The target is a DUF3791 domain-containing protein from Bacillota, possibly a single domain of it: MMTANPILLQKKYARVIECFAKQQGLSLDEALGLFYHSEVYQLMRDGVSDMHCMSDLYLVEELRLEYTEKFLKNCQ

The starting binder is a nanobody (VHH): QVQLQESGGGLVQAGGSLRLSCAASGFTSSIRNSGWYRQAPGKEREFVAAIFGYGGTNYADSVKGRFTISRDNAKNTVYLQMNSLKPEDTAVYYCAAAVIVGGRFETYWGQGTQVTVSS

Predicted structure:
Amino acid sequence: MMTANPILLQKKYARVIECFAKQQGLSLDEALGLFYHSEVYQLMRDGVSDMHCMSDLYLVEELRLEYTEKFLKNCQ
Amino acid sequence: QVQLQESGGGLVQAGGSLRLSCAASGFTSSIRNSGWYRQAPGKEREFVAAIFGYGGTNYADSVKGRFTISRDNAKNTVYLQMNSLKPEDTAVYYCAAAVIVGGRFETYWGQGTQVTVSS
Repeated sequence: MMTANPILLQKKYARVIECFAKQQGLSLDEALGLFYHSEVYQLMRDGVSDMHCMSDLYLVEELRLEYTEKFLKNCQ
Repeated sequence: QVQLQESGGGLVQAGGSLRLSCAASGFTSSIRNSGWYRQAPGKEREFVAAIFGYGGTNYADSVKGRFTISRDNAKNTVYLQMNSLKPEDTAVYYCAAAVIVGGRFETYWGQGTQVTVSS
């Protein structure tokens, strides 16, 4: 498996954060905070299951789903 | 001081309607997600409906087609329109709201409002 170039990975983080912010109506600071506290980021950072190789749109959707599920689970 | 205050609960006949309101005050950040949950005596609290910052909604299967969640951002208020009420809808209804604080969602709860649906 090829490991992502660190510069390309940073650019990918930036694209995912920007797309998430636009989709969700968040400021960039809000989207940045949510991204770096997410399980999606941890999986990308650690190379788990080649998550860092998934498309930007796939990763933005995974991020949306993570936070949707977290809100719904707070009903407990 | 962050506060959520529910109103609009009460006693209603089966087949009737009620509109619950949840007014938010004291928040320094905008509310991103809002939801309604309910708890009947002897049961666990259950999800009813949610409205998300991106505009999407989600409903429990038991209320789909009968209940509608909406939001008035100017009033910082979320609503639950409950139509075709059944005795099974009898519960205390709780409002929840989530804001982003320090890069994380924080969730706040109201005190609840009683809805009783009689036969």

Residues are numbered sequentially along each chain, not by an antibody scheme. All structures and binding outcomes here are computed, not measured.

The site is mostly helical. Target F71, L72 and C75 form a nonpolar patch that meets the binder's framework and neighbouring CDR residues, while CDR3 reaches across target L34, H37 and Y67. Polar and charged target residues, including Q24, E30, R64 and K70, lie alongside. Each candidate is compared with its parent, the best design so far.

## Candidate 1: Y54Q

The Y54Q variant is predicted to perform better against the target than its parent. In CDR2, tyrosine lies against target Q24 and R64 and hydrogen-bonds to R64. Glutamine keeps only the Q24 contact, so the contacts do not explain the gain. Y54Q is carried forward.

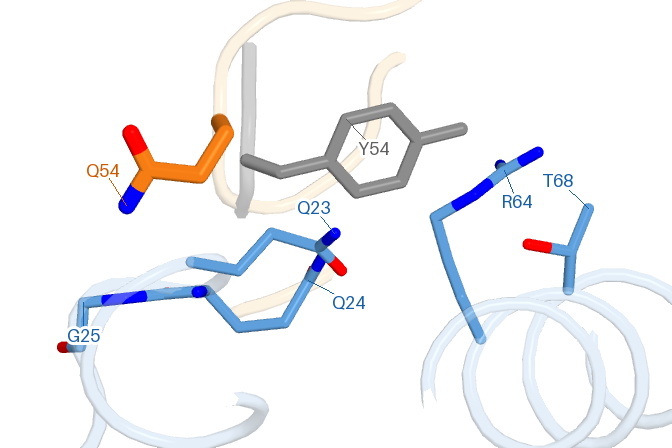
Y54Q near target Q24 and R64, with the old side chain gray, the new one orange and target residues blue. In every panel, a dashed line is a polar contact in that particular model; some don't hold up in repeat predictions, and the text doesn't count them.

## Candidate 2: S34T, I100T, T107Q

If S34T, I100T and T107Q are applied, predicted binding drops sharply. In the parent, S34 grazes target F71, I100 rests on target E30 and L34, and T107 hydrogen-bonds to target N74. The candidate cannot be placed reliably on the target, so lost nonpolar packing at position 100 is only one possible cause. The parent stays.

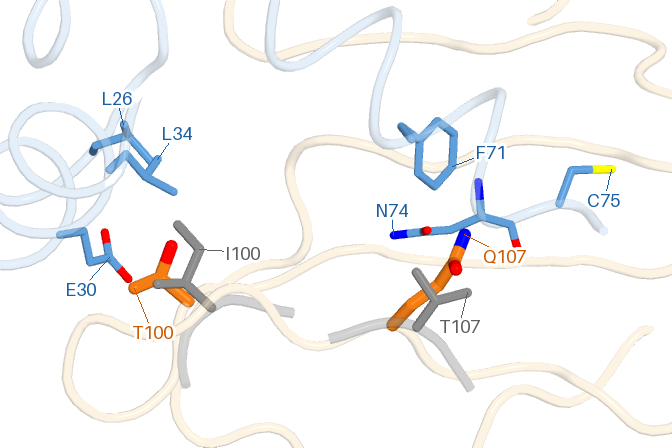
T107Q and I100T, with target E30, L34, F71 and N74.

## Candidate 3: R104H

After R104H, modelled binding deteriorates greatly. This CDR3 arginine lies against target H37. Histidine keeps that contact and adds a hydrogen bond, which leaves the loss unexplained, though arginine's reach or charge may matter. R104 is retained.

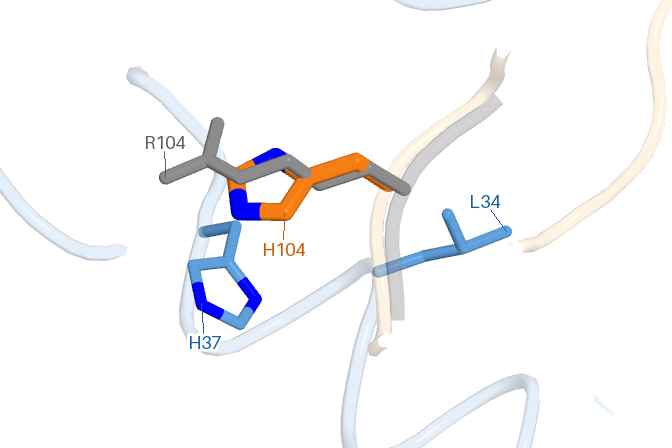
R104H beside target L34 and H37.

## Candidate 4: F52M

If the binder undergoes F52M, the complex is expected to form more readily. The CDR2 phenylalanine touches target T68, F71 and L72, and methionine only T68 and F71. The flexible chain may settle more easily here, although the contacts show no clear advantage. This candidate becomes the parent.

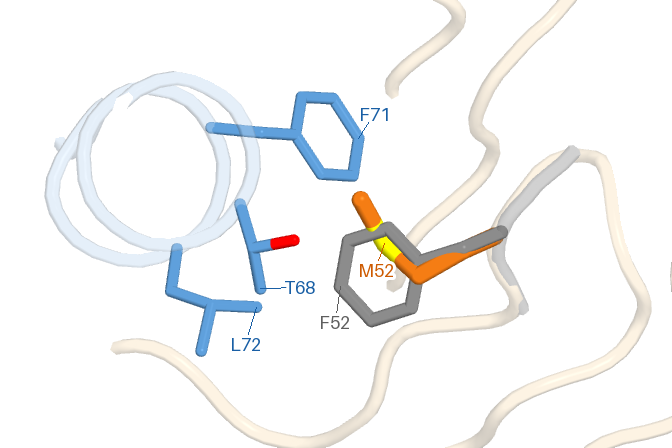
F52M beside target T68, F71 and L72.

## Candidate 5: R32L, M52F, F105D

When R32L, M52F and F105D are introduced, the predicted complex is tighter. In CDR1, R32 touches only target L26 in this parent, whereas leucine nestles against target Q24, L34 and Y67. In CDR3, aspartate gives up the phenylalanine's contact with target L34, keeps Y67 and forms a salt bridge with K70. The restored F52 meets target T68 and L72.

Elsewhere, binder S30 and N33 gain hydrogen bonds to target E30 and the Y67 backbone respectively, while binder Y37 loses its bond to the target F71 backbone. Nonpolar packing and charge pairing plausibly both help, but no substitution can be credited alone. All three are carried forward.

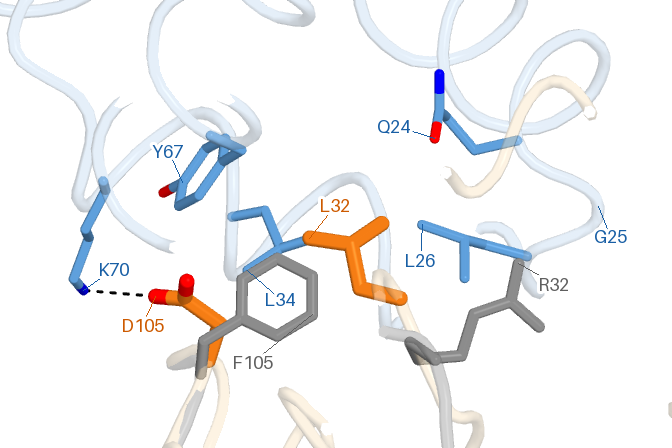
R32L and F105D, with target Q24, L26, L34, Y67 and K70.

## Candidate 6: F52D

The modelled complex suggests that F52D leaves binding about the same. Aspartate trades packing on target T68 and L72 for a hydrogen bond to Q24 and a salt bridge with R64, while binder F47 takes up contact with target L72. The new interactions may offset the lost ones. The parent keeps F52.

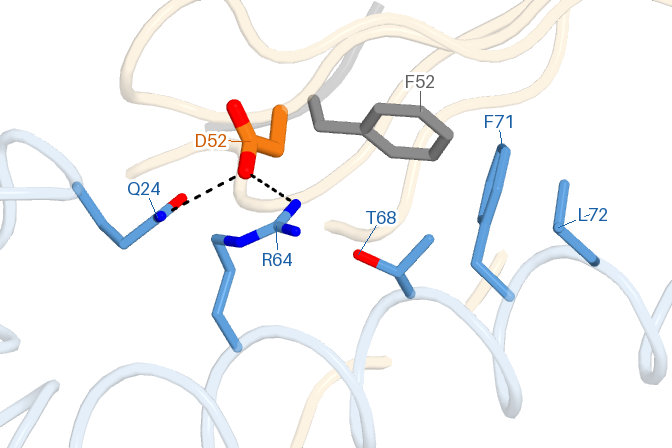
F52D among target Q24, R64, T68 and L72.

## Candidate 7: L32Y, G53R, Q54Y

The variant with L32Y, G53R and Q54Y is predicted to perform far worse than the parent. Yet each adds hydrogen bonding: Y32 to target Q24, R53 to the target backbone at Q24 and G25, and Y54 to target R64. Three larger side chains may crowd this area, and binder N33 loses its bond to the target Y67 backbone. None is kept.

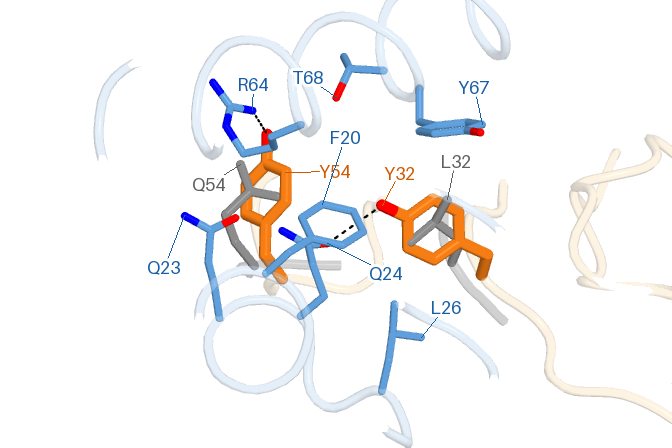
L32Y and Q54Y, with target Q24, L26, R64 and Y67.

## Candidate 8: I100Y

If I100Y is applied, computed binding goes down. The CDR3 isoleucine fits against target L26, E30 and L34. Tyrosine loses L26, and binder A98 comes away from target F71, suggesting that the long ring fits less well than a compact branched chain. I100 stays.

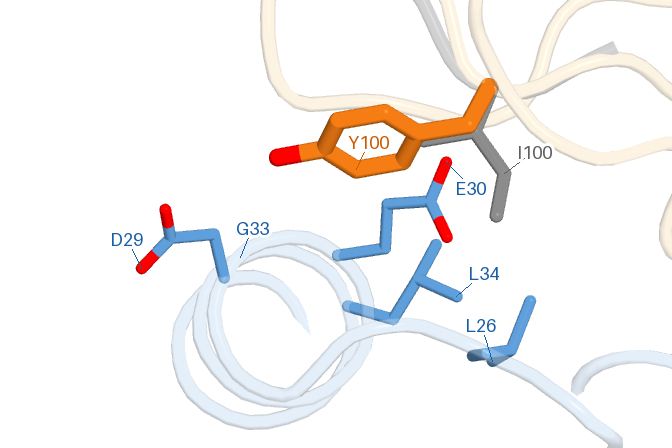
I100Y beside target L26, E30 and L34.

## Candidate 9: Q54Y

After Q54Y, predicted binding remains comparable. Both side chains touch target Q23 and R64. The tyrosine residue adds hydrogen bonds to target Q24 and R64, while binder T107 loses its bond to target N74. Glutamine's earlier advantage therefore seems to depend on the surrounding sequence. The parent keeps Q54.

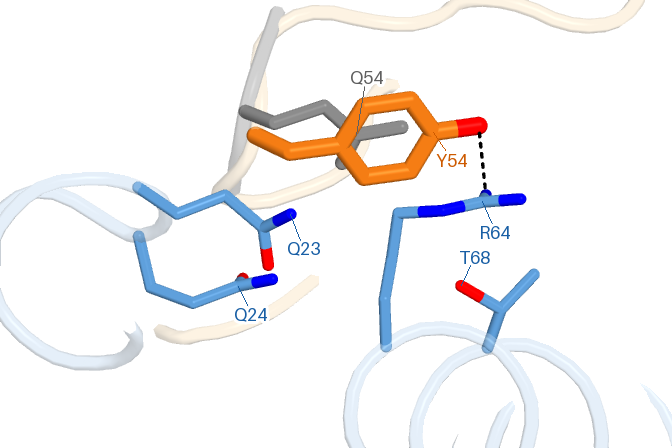
Q54Y near target Q23, Q24 and R64.

## Candidate 10: A98L, R104K, T107L

With A98L, R104K and T107L in CDR3, the complex is expected to form less readily. L98 keeps alanine's contact with target F71, but K104 no longer reaches target H37. L107 exchanges a hydrogen bond to target N74 for packing against F71, N74 and C75. Either lost interaction could contribute, and the set is dropped.

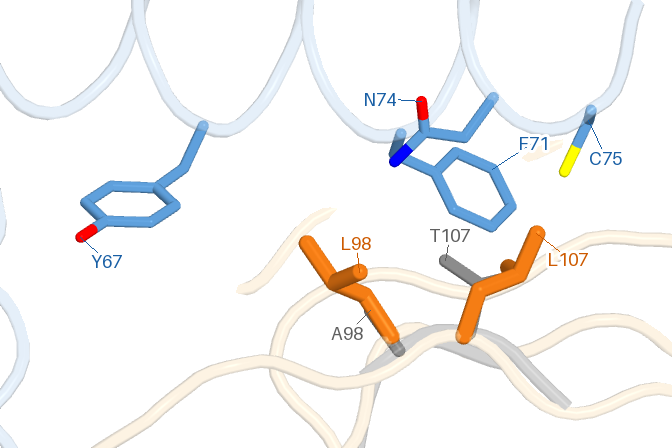
T107L and A98L, with target F71, N74 and C75.

## Candidate 11: N58V

When N58V is introduced, the predicted complex is about as tight as before. Neither side chain at this CDR2 position makes lasting contact with the target, which probably explains the indifference. The parent is unchanged.

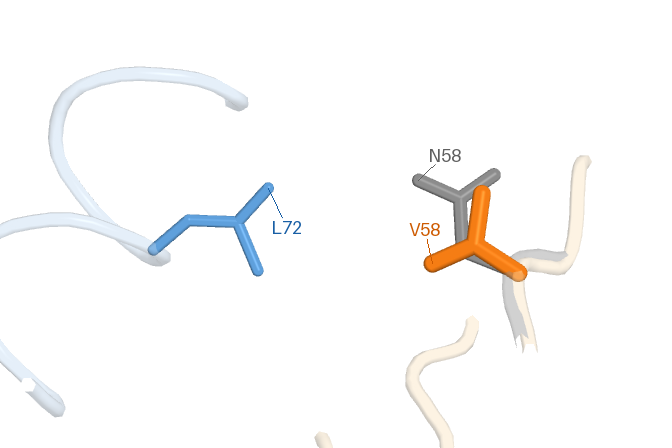
N58V, shown with target L72.

## Candidate 12: L32Q, S34L, T107Q

The modelled complex suggests that L32Q, S34L and T107Q together loosen binding greatly. Polar Q32 gives up leucine's contacts with target Q24, L34 and Y67, and binder N33 loses its bond to the target backbone. Binder position 34 still only brushes target F71, and Q107 preserves the hydrogen bond to target N74. The CDR1 losses are a plausible cause, though not an isolated one. The parent stays.

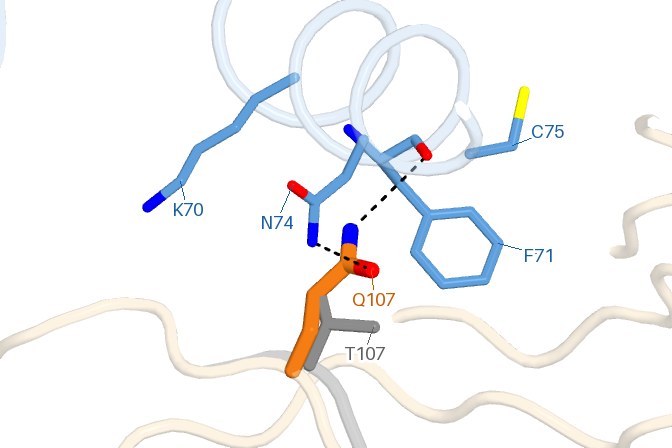
T107Q beside target F71 and N74.

## Candidate 13: N33L

The N33L variant is predicted to perform far worse than the parent. Leucine resembles asparagine in size and still touches target F71, but its side chain cannot hydrogen-bond to the target Y67 backbone. That bond appears important, although binder F52 and Q54 also lose contacts. N33 is retained.

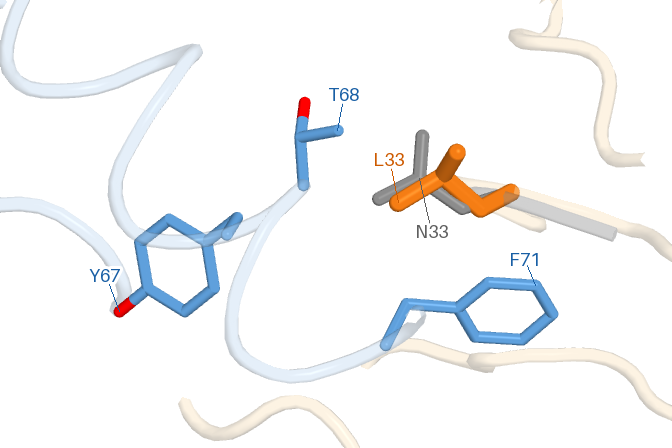
N33L beside target Y67, T68 and F71.

## Candidate 14: L32Y, Q54Y, I100L

If L32Y, Q54Y and I100L are applied, computed binding falls steeply. Y32 touches target L26 and L34 but leaves Q24 and Y67, and L100 lacks isoleucine's contact with target L26. Y54 adds a hydrogen bond to target R64. Since Q54Y alone is about neutral, suspicion falls on the other two substitutions or on the combination. None is kept.

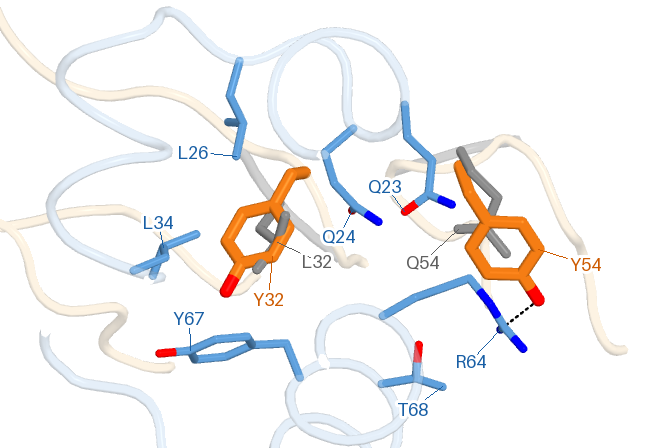
L32Y and Q54Y, with target Q23, L26, L34 and R64.

## Candidate 15: L32Y

After L32Y alone, modelled binding deteriorates. Tyrosine keeps leucine's partners and adds target L26 and a hydrogen bond to target Q24, but binder A98 loses target F71. The larger ring may shift how the binder sits, so extra local contacts need not help. L32 stays.

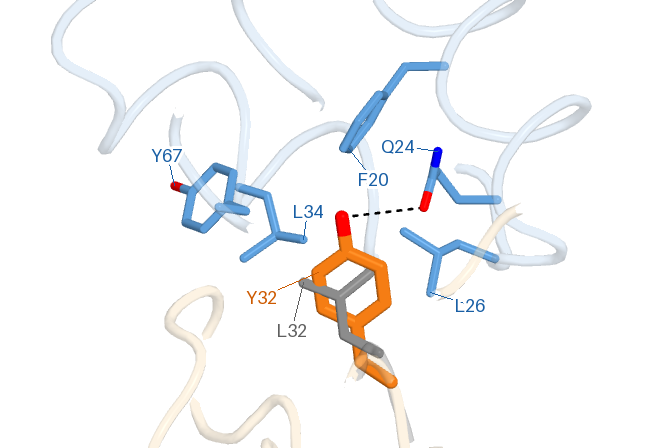
L32Y among target Q24, L26, L34 and Y67.

## Candidate 16: D105Y

If the binder undergoes D105Y, the complex is expected to form far less readily. Tyrosine adds contacts with target L34 and F71, including a hydrogen bond to the F71 backbone, but forfeits the salt bridge with K70. Binder L32 also loses target L34. The charge pair seems worth more here than aromatic bulk, and D105 is retained.

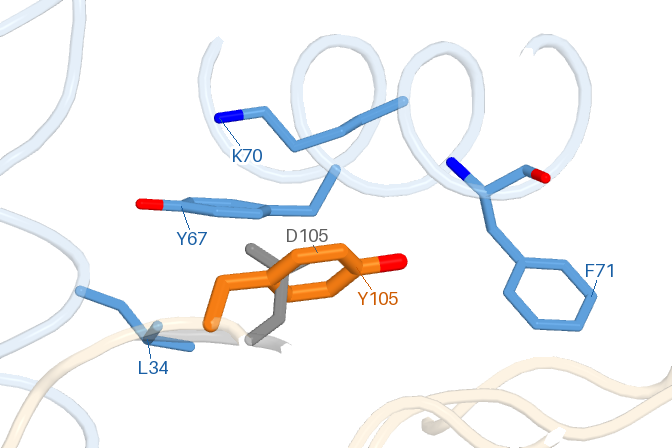
D105Y among target L34, Y67, K70 and F71.

## Candidate 17: A96V

When A96V is introduced, predicted binding is essentially no different. At the base of CDR3, valine keeps alanine's contact with target F71 and also reaches C75. There appears to be room for a slightly larger side chain, but little reward. The parent keeps A96.

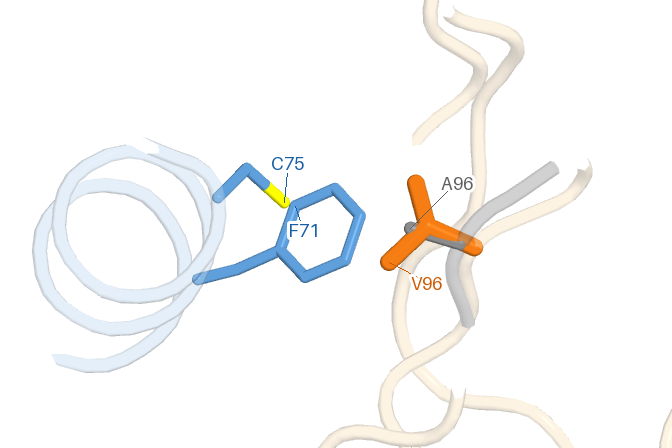
A96V beside target F71 and C75.

## What the target wants

The best design overall is candidate 5: QVQLQESGGGLVQAGGSLRLSCAASGFTSSILNSGWYRQAPGKEREFVAAIFGQGGTNYADSVKGRFTISRDNAKNTVYLQMNSLKPEDTAVYYCAAAVIVGGRDETYWGQGTQVTVSS

It differs from the start by R32L, Y54Q and F105D, and is predicted to bind far better, with a confidently modelled interface.

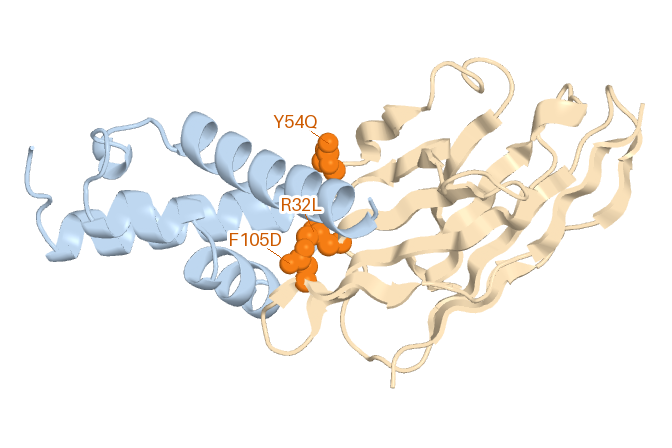
The whole final complex, with the target pale blue, the binder pale orange and the side chains that differ from the start as orange spheres.

The predictions favor medium-sized aliphatic side chains around target L34, supplied by binder L32 and I100. They also favor specific polar partners: N33 bonding to the target Y67 backbone, D105 pairing with target K70, and R104 lying against target H37. Binder A96, A98, Y37 and W109 cover target F71 and C75, while S30 and T107 hydrogen-bond to target E30 and N74, though their individual worth is not established.

Binder positions 52, 54, 58 and 96 are more permissive among the side chains tried. The predictions argue against tyrosine at 32, 100 or 105, histidine at 104, and losing the hydrogen-bonding side chain at 33, even when the replacement makes more contacts than the residue it displaces.